Designing an antibody against a DUF1902 domain-containing protein

How can an antibody grip a surface where oily side chains lie right beside charged ones? The DUF1902 domain-containing protein from Pseudohalocynthiibacter aestuariivivens poses this problem. Its site combines helix, strand and loop, with leucine, isoleucine, valine and alanine set among acidic residues and close to the amino terminus. A binder has to cover the nonpolar parts without cutting off charged groups from water or a polar partner.

Target sequence: MKNRLINITATWDGKTGIWVATSTDVQGLAIEAERPEDLESKAETAIANLLGLSDAEALDVIIRFQWIA

Starting antibody, heavy-chain and light-chain variable domains: VH: QVQLVQSGSELKKPGASVRISCKASGYTSTKVSMNWVRQAPGQGLEWMGWIDPETGKPTYAQAFTGRFVFSLDTSVNTAYLQINSLEAGDTAVYYCARREGLFNREFAYWGQGTLVTVSS VL: QSALTQPPSASGSPGQSVTISCTGTSSDVEDLDFVSWYQQHPGSAPKLIIYEATKRPSGVPDRFSGSKSGNTASLTVSGLQAEDEADYYCSSLGSGYRFVFGGGTKLTVL

In silico complex, binder last:
């Protein structure tokens, strides 16, 4: 199987109390959430939509989050 | 949270057909495939395949490429498994199962199972 | 056909630890970093207890732990309790987007 690695940078904004997800691997990704699990879910949905991935194609992708507080 | 509720048990004769339903509720992601898993009495779990909710395209494991038909009715969030020309060896519990998300490999959500008994 | 091999049985006494192995037997099985483990009691559906080799879903006790090394994933149940008596299955993604379950391990608590 060939896997495509997508790295997500999740940065805590202490002034607003939110996590912000961005990525150099996915143009247009900009997701915010108060909780990490919500950020992950929102980011993954956005990535699938931005890249036009089917369910099967998503299984070729590994998403890795780097959390920066 | 996703909940998967399956239709009730079935008692059938060889040669008949059966259709098992699996209704999803809760989380409403329309992209995550529905999987089917068989467990014969006293035996292990056997992945049967999945159906893609966007395209309606089924993928069958090699052992299930004949008499087994996956389908969907997206208007009621329900997946179906039809087994044609039932044989005694089809006696088993059939589960529907769904992954947590598009990028997950784990089956986080399972139906309660549907017992199909094929008996003369 | 299973590309994941588990021992057919395992046992331990209350309070002990038991480890169940899951070994990839096919070159087509995905990296075991994504193996998942399921617990199944008689008459019940399988329940996810470990995903991504080491992670526990909410509500799963921390006495269930997962690890991997090379071509083998392991489930360890520490502090064994009577309710841990169940069948345990590993699973991973195989080639062609086809999922695979191990053959299962019957855990007996003596």

Residues are numbered sequentially along each chain, not by an antibody convention. All structures and binding effects here are computed, not measured, and may be mistaken.

At the start, heavy-chain Ser33 and Arg99 make polar contacts with target Asp55, while heavy-chain Phe103 lies against a largely nonpolar patch. Both antibody chains touch target Leu59. Each trial changes the current lead and is compared with it, beginning with this starting design.

1. Light-chain F99Y adds a hydroxyl to a CDR-L3 ring that rests against target Leu59. The predicted binding is about the same, and the change is not kept. The tyrosine only grazes Leu59, and heavy-chain Arg105 loses its hydrogen bond to the backbone of target Val61. Neither loss seems to cost much, and the hydroxyl finds no partner on the target.

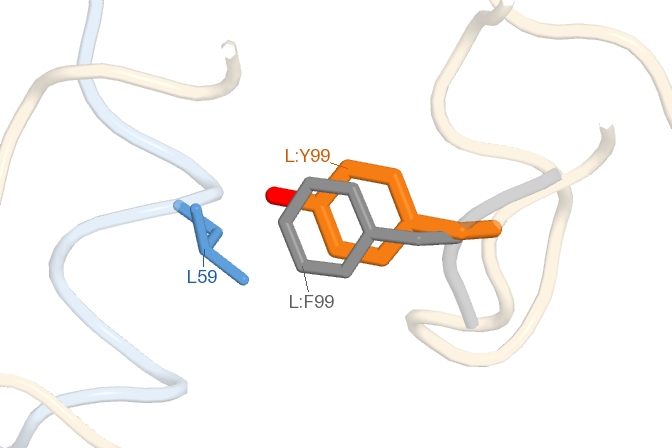
Light-chain F99Y beside target Leu59, with the old side chain gray, the new one orange and target residues blue, as in all the close-ups. Each close-up shows one of several predicted models, with close polar atoms joined by dashes; the text goes by what most predictions agree on, which may be fewer bonds.

2. Heavy-chain V32I and F103L are tried together. Val32, in CDR-H1, brushes target Asp55, while Phe103, in CDR-H3, contacts target Glu44, Ile47, Ala48, Leu53, Ala58, Val61 and Ile63. The variant is far less likely to bind, by the model, and is dropped. It cannot be placed reliably on the target, so there are no new contacts to read. Leucine may be too small to cover the patch, though the change at position 32 could also contribute.

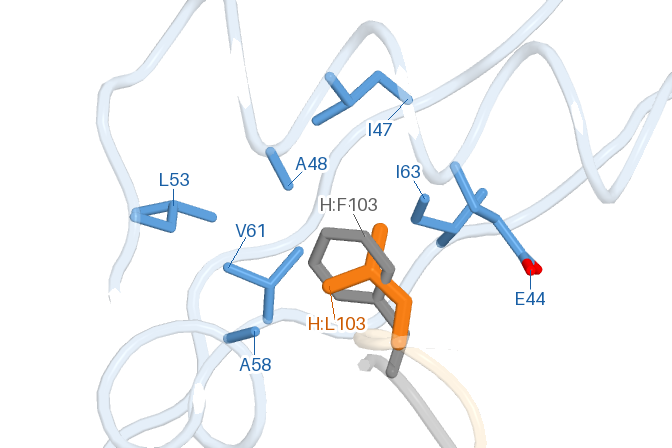
Heavy-chain F103L with target Glu44, Ile47, Ala48, Leu53, Ala58, Val61 and Ile63.

3. Heavy-chain R99Y is paired with heavy-chain F103L. Arg99, in CDR-H3, forms a salt bridge with target Asp55 and lies against Leu59, while Phe103 covers the nonpolar patch. The result is a large predicted loss, again without a dependable bound structure, and the current lead stays. Tyrosine cannot supply the positive charge that suits Asp55, but with Phe103 also gone, the cost of that alone is unknown.

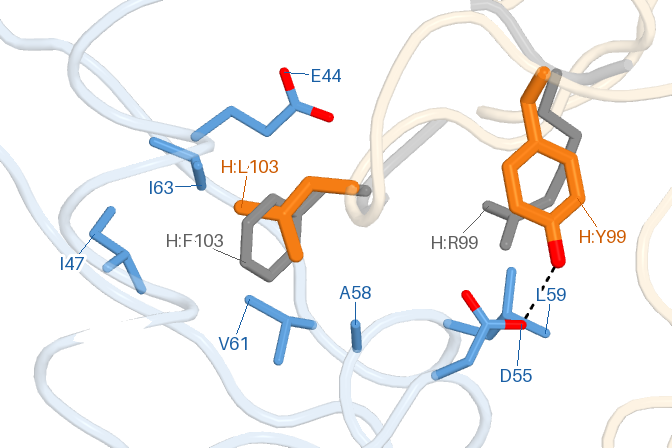
Heavy-chain F103L and R99Y with target Glu44, Ile47, Asp55, Ala58, Leu59, Val61 and Ile63.

4. Heavy-chain R99K joins light-chain F34L, G94L and Y97P. Arg99 pairs with target Asp55, Phe34 in CDR-L1 rests on target Ile62, and Gly94 in CDR-L3 skims target Met1. Its loop neighbour Tyr97 touches target Ala56 and Leu59 and hydrogen-bonds to Asp60. The modelled interaction is essentially unchanged, so none of these is adopted. Lys99 preserves the salt bridge, suggesting that either positive side chain can serve. Leu34 and Leu94 make only faint contact, and Pro97 retains just Leu59. The contacts do not explain why these losses are tolerated.

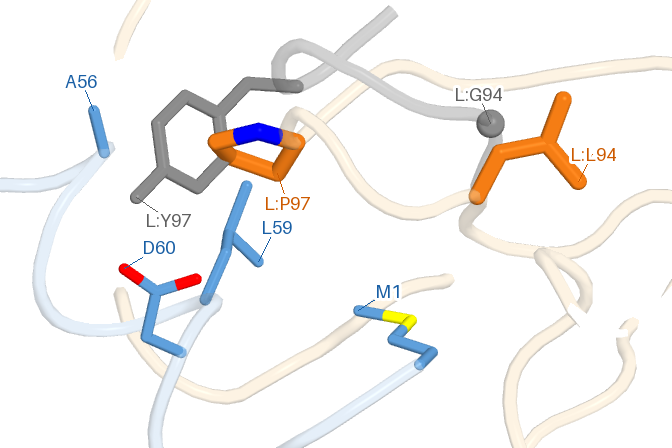
Light-chain Y97P and G94L with target Met1, Ala56, Leu59 and Asp60.

5. Heavy-chain Y27L and F103H come with light-chain Y97F and F99Y. Tyr27, in CDR-H1, has no lasting target contact, and Phe103 covers the nonpolar patch. Tyr97 bonds to target Asp60, and Phe99 touches target Leu59. This is a much poorer predicted binder, with no trustworthy placement, and it is set aside. F99Y was tolerated alone, and position 97 has already accepted proline in another combination. Suspicion therefore falls on the smaller, more polar histidine at 103, although the trial does not isolate it.

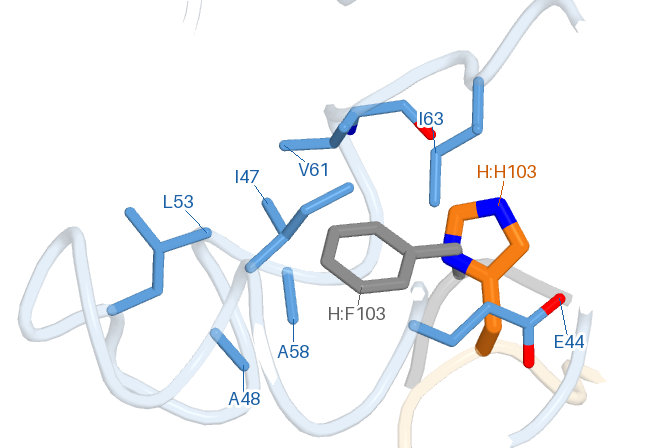
Heavy-chain F103H with target Glu44, Ile47, Ala48, Leu53, Ala58, Val61 and Ile63.

6. Heavy-chain R105D reverses the charge of a CDR-H3 residue that hydrogen-bonds to the backbone of target Leu59 and Val61. The change is expected to enhance affinity, and the variant becomes the current lead. Asp105 gives up those bonds and forms a salt bridge with target Lys2, which now also settles against light-chain Phe34. Arginine probably repelled this lysine, whereas aspartate can hold it at the edge of the interface.

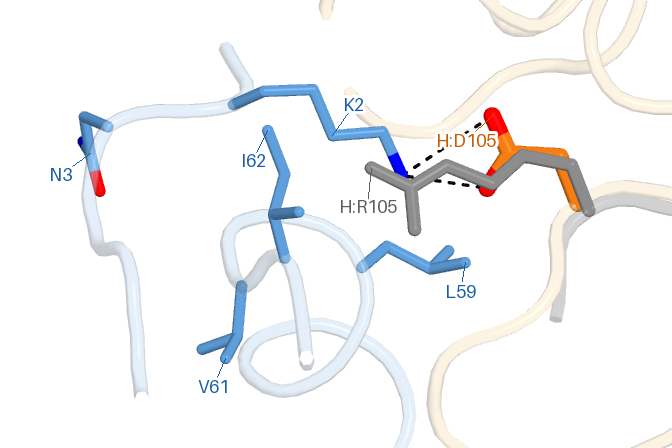
Heavy-chain R105D with target Lys2, Asn3, Leu59, Val61 and Ile62.

7. Light-chain G94T and Y97R both alter CDR-L3, where Gly94 skims target Met1 and Tyr97 contacts target Ala56, Leu59 and Asp60. The modelled interaction gets stronger, and both changes are carried forward. Arg97 forms a salt bridge with Asp60, hydrogen-bonds to the backbone of Ala56 and lies along Ala56 and Glu57. Thr94 still hardly reaches Met1. A positive charge on this acidic stretch is a plausible source of the gain, but threonine might also help by stiffening the loop.

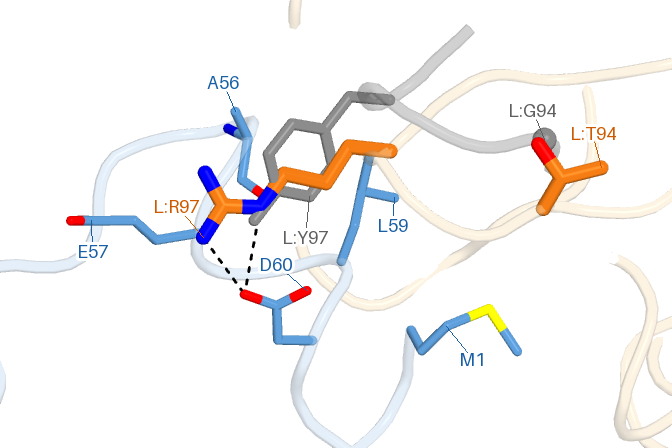
Light-chain Y97R and G94T with target Met1, Ala56, Glu57, Leu59 and Asp60.

8. Heavy-chain D105R and E106Y replace adjacent acids in CDR-H3. Asp105 pairs with target Lys2, while Glu106 makes no persistent target contact. The variant is less likely to bind, by the model, and is not kept. Arg105 regains its bonds to the backbone of target Leu59 and Val61, but Lys2 loses both the salt bridge and its contact with light-chain Phe34. Tyr106 adds no stable contact. Holding Lys2 appears to be worth more than the backbone bonds.

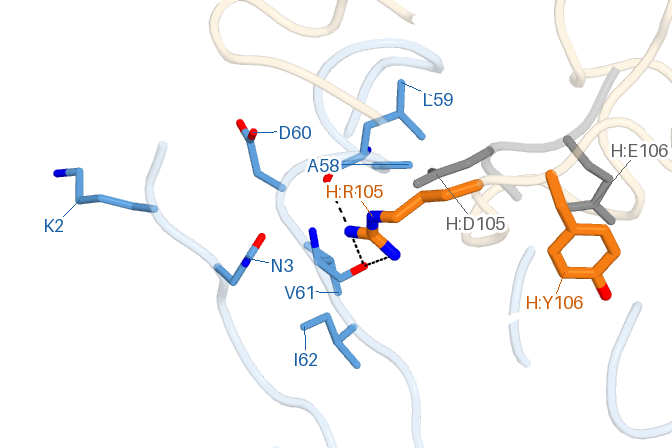
Heavy-chain D105R and E106Y with target Lys2, Asn3, Leu59, Val61 and Ile62.

9. Light-chain F34L, now on its own, removes a ring that touches target Lys2 and Ile62. It gives a predicted loss, so phenylalanine stays. Leu34 keeps Lys2 but no longer reaches Ile62, suggesting that the broader ring is needed to span both. The same change passed without a net cost in trial 4, but there it had other changes alongside it, and Lys2 was not yet engaged.

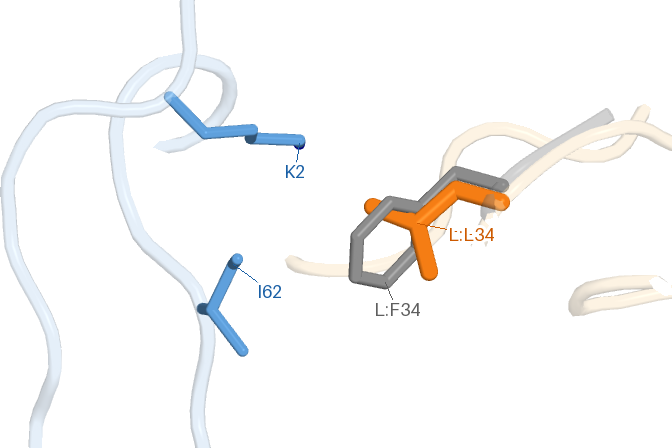
Light-chain F34L with target Lys2 and Ile62.

10. Heavy-chain S33A is combined with light-chain T94Y. Ser33, in CDR-H1, hydrogen-bonds to target Asp55 through both its backbone and its hydroxyl, and Thr94 brushes target Met1. The pair is expected to reduce affinity and is discarded. Ala33 keeps only the backbone bond, heavy-chain Trp50 gains contact with Asp55, and Tyr94 makes no steady target contact. Depriving a covered carboxylate of a hydrogen-bond donor is a likely cost, though the tyrosine may share responsibility.

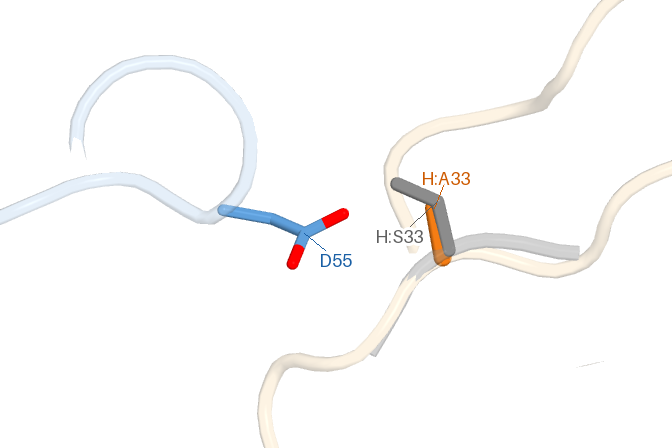
Heavy-chain S33A with target Asp55.

11. Heavy-chain D52N removes the charge from a CDR-H2 residue that lightly touches target Ser54. The modelled interaction gets weaker, and the current lead is retained. Asn52 has no consistent contact with the target. So faint a lost contact hardly explains the result, and the aspartate may instead help to shape its own loop.

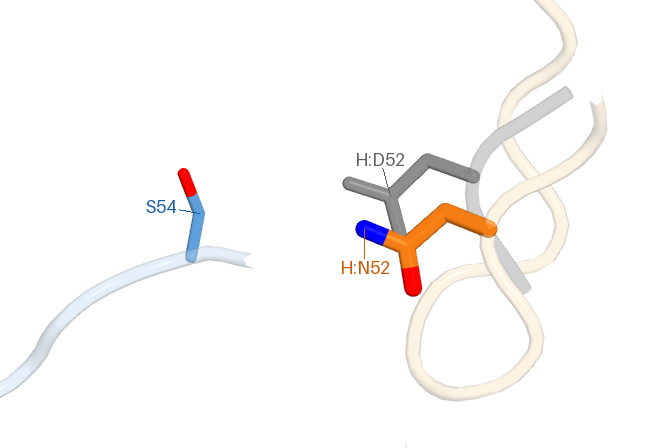
Heavy-chain D52N with target Ser54.

12. Heavy-chain S29G accompanies heavy-chain D105R. Ser29, in CDR-H1, has no regular target contact, while Asp105 holds target Lys2. The variant is a poorer predicted binder and is left behind. Gly29 also stays clear of the target. Arg105 returns to the backbone of target Leu59 and Val61, and Lys2 again loses its salt bridge and its contact with light-chain Phe34. Together with trials 6 and 8, this supports a preference for aspartate over arginine here.

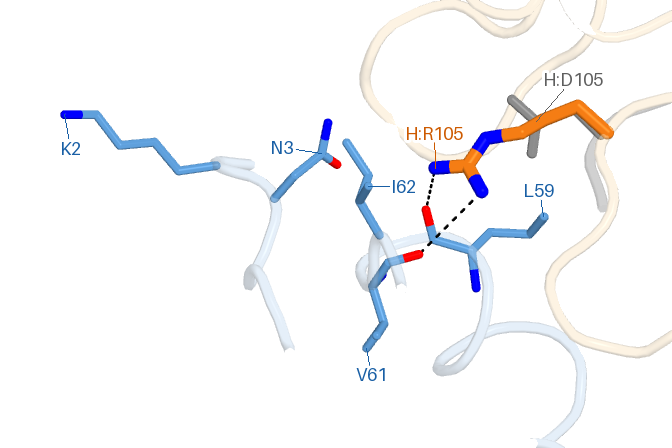
Heavy-chain D105R with target Lys2, Asn3, Leu59, Val61 and Ile62.

13. Heavy-chain K31S is tried with light-chain E30G, F34V and S95D. Lys31, in CDR-H1, hydrogen-bonds to target Asn49 and the backbone of Leu53. Glu30, in CDR-L1, rests against target Met1, Phe34 spans target Lys2 and Ile62, and Ser95, in CDR-L3, grazes Met1. A large predicted loss follows, and the set is rejected. Ser31 loses the lysine's bonds and merely brushes target Asp55. Gly30 lets go of Met1, Val34 keeps only Lys2, and Asp95 remains marginal. Shortening side chains on both antibody chains probably strips away too much contact at once.

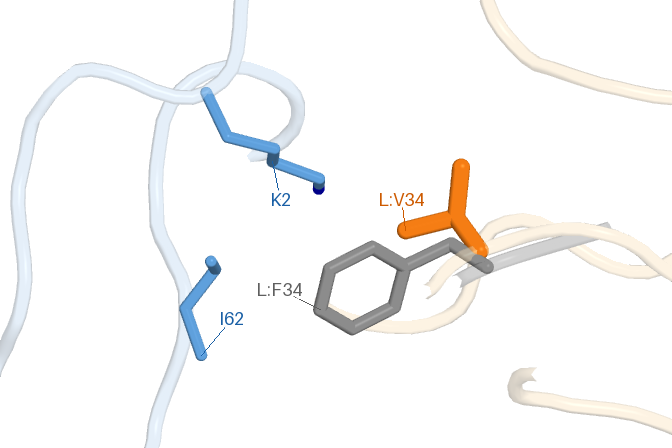
Light-chain F34V with target Lys2 and Ile62.

14. Heavy-chain L102M and N104Y are combined with light-chain F34Y and R97H. In CDR-H3, Leu102 touches target Asp55, and Asn104 skims target Glu44 and Leu59. Phe34 spans target Lys2 and Ile62, while Arg97 engages target Ala56, Glu57 and Asp60. The variant is more likely to bind, by the model, and becomes the current lead with all its changes. Met102 spreads across target Ala48, Ser54, Asp55 and Ala58, and Tyr104 lies against Glu44 and hydrogen-bonds to it. Tyr34 preserves the ring's contacts. His97 keeps the backbone bond to Ala56, trades the Asp60 salt bridge for a hydrogen bond and touches Leu59 in place of Glu57. Wider coverage by CDR-H3 may explain the gain, but no single change can be credited.

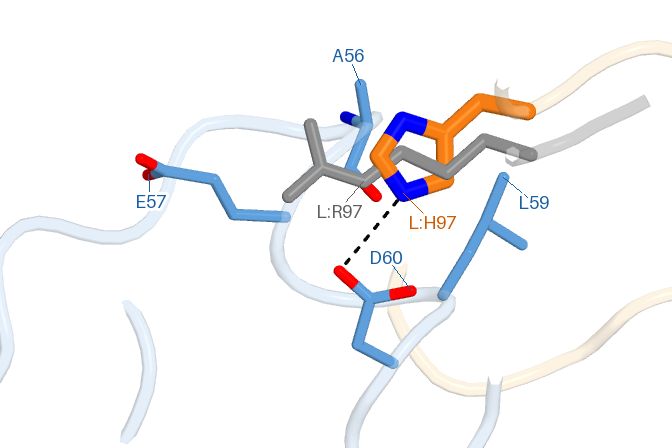
Light-chain R97H with target Ala56, Glu57, Leu59 and Asp60.

15. Heavy-chain F103Y adds a hydroxyl to the ring that sits among target Ile47, Leu53, Val61, Ile63 and their neighbours. This is expected to reduce affinity sharply, and it is not adopted. The model finds no convincing arrangement for the complex. Because the change stands alone, it gives the clearest evidence about this position. The patch probably offers neither room nor a partner for the hydroxyl, and the earlier leucine and histidine variants fit the same need for a closely matched nonpolar ring.

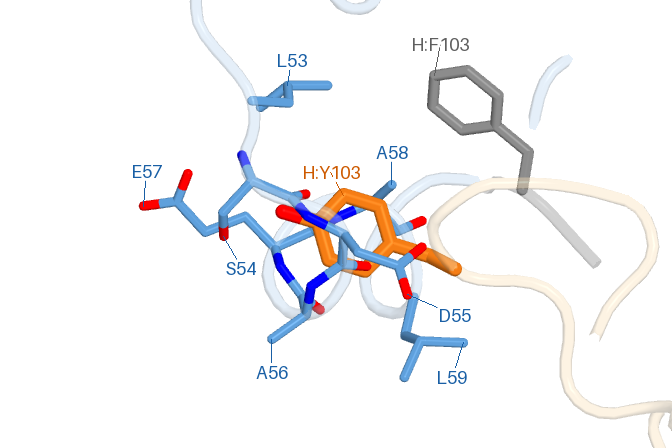
Heavy-chain F103Y, with the variant overlaid on the earlier design's pose, near target residues Leu53 to Leu59.

16. Heavy-chain M102Y puts a ring in place of the flexible chain that touches target Ala48, Ser54, Asp55 and Ala58. The outcome is a predicted loss, so methionine remains. Tyr102 contacts target Thr45 and Ala48 but leaves Ser54, Asp55 and Ala58. Methionine can probably bend along this surface in a way that a rigid ring cannot, while reaching farther than the original leucine.

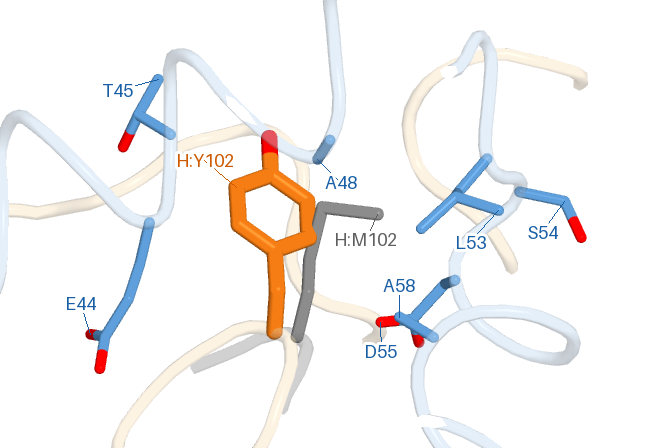
Heavy-chain M102Y with target Thr45, Ala48, Ser54, Asp55 and Ala58.

17. Heavy-chain V32L and S33N come with light-chain V35A and H97R. Val32 grazes target Asp55, and Ser33 hydrogen-bonds to it. Val35, in CDR-L1, has no sustained target contact, while His97 bonds to target Ala56 and Asp60. The modelled interaction gets much weaker, with no reliable bound structure, and the variant is dropped. Arginine at 97 was part of an earlier lead, so crowding of Asp55 by the larger CDR-H1 residues is a likelier cause. Losing Val35 could also disturb the light chain's fold.

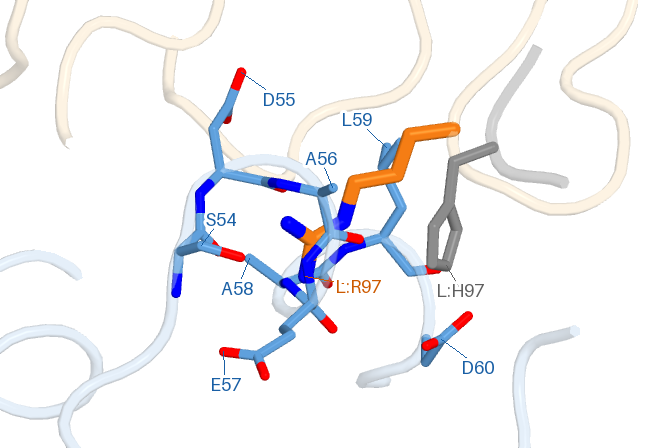
Light-chain H97R, with the variant overlaid on the earlier design's pose, near target residues Ser54 to Asp60.

18. Heavy-chain D52E, F103L and Y104W are tried with light-chain F99S. Asp52 brushes target Ser54, Phe103 covers the nonpolar patch, Tyr104 bonds to target Glu44, and Phe99 touches target Leu59. The variant is a far poorer predicted binder and is not kept. Its position on the target is too uncertain to yield contacts. It fares like every other variant lacking Phe103, although the other changes may add to the loss.

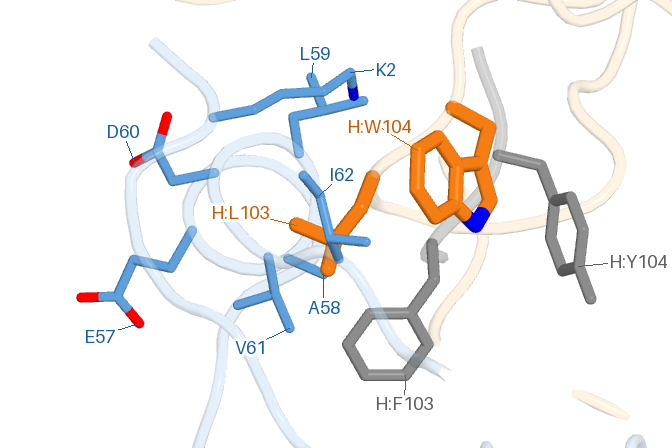
Heavy-chain F103L and Y104W, with the variant overlaid on the earlier design's pose, near target Lys2 and residues Glu57 to Ile62.

The best design overall is the lead from trial 14. It carries heavy-chain L102M, N104Y and R105D, and light-chain F34Y, G94T and Y97H. It is a far better predicted binder than the starting antibody, and its interface is modelled with confidence.

Final sequences: VH: QVQLVQSGSELKKPGASVRISCKASGYTSTKVSMNWVRQAPGQGLEWMGWIDPETGKPTYAQAFTGRFVFSLDTSVNTAYLQINSLEAGDTAVYYCARREGMFYDEFAYWGQGTLVTVSS VL: QSALTQPPSASGSPGQSVTISCTGTSSDVEDLDYVSWYQQHPGSAPKLIIYEATKRPSGVPDRFSGSKSGNTASLTVSGLQAEDEADYYCSSLTSGHRFVFGGGTKLTVL

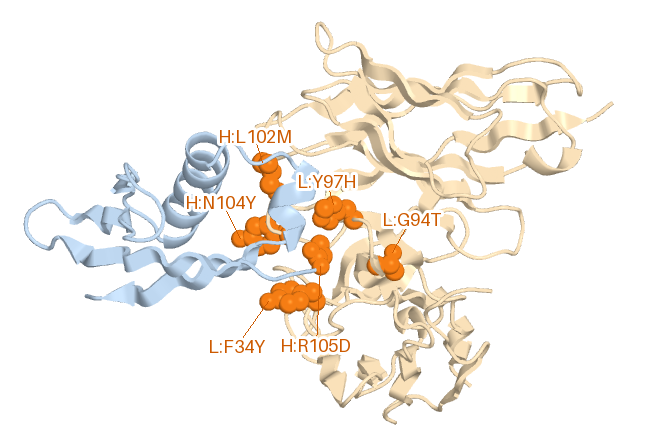
The whole final complex, with the target pale blue, the antibody pale orange and the side chains that differ from the start as orange spheres.

For this target, the predictions favor an interface built around heavy-chain Phe103, seated against target Ile47, Leu53, Val61 and Ile63. Even tyrosine is strongly disfavored there, and so is every combination containing leucine or histidine at that position. On either side, the best design uses flexible Met102 to follow the target surface and Tyr104 to bond with target Glu44, though these arrived together with other changes.

Around this nonpolar centre, the predictions favor giving charged groups a partner. Target Asp55 is served by a small hydroxyl at heavy-chain 33 and a positive side chain at heavy-chain 99. Target Lys2 favors aspartate at heavy-chain 105, with an aromatic ring at light-chain 34 that also reaches Ile62. Light-chain 97 is more tolerant, but the improved designs use arginine or histidine to engage target Asp60 and the backbone of Ala56. Heavy-chain Trp50 and light-chain Leu93 and Phe99 provide nonpolar cover for target Leu59.

The predictions argue against arginine at heavy-chain 105, tyrosine at heavy-chain 102 and asparagine in place of heavy-chain Asp52. They also discourage shrinking light-chain 34, especially together with heavy-chain Lys31 and light-chain Glu30, which hold the edges of the site.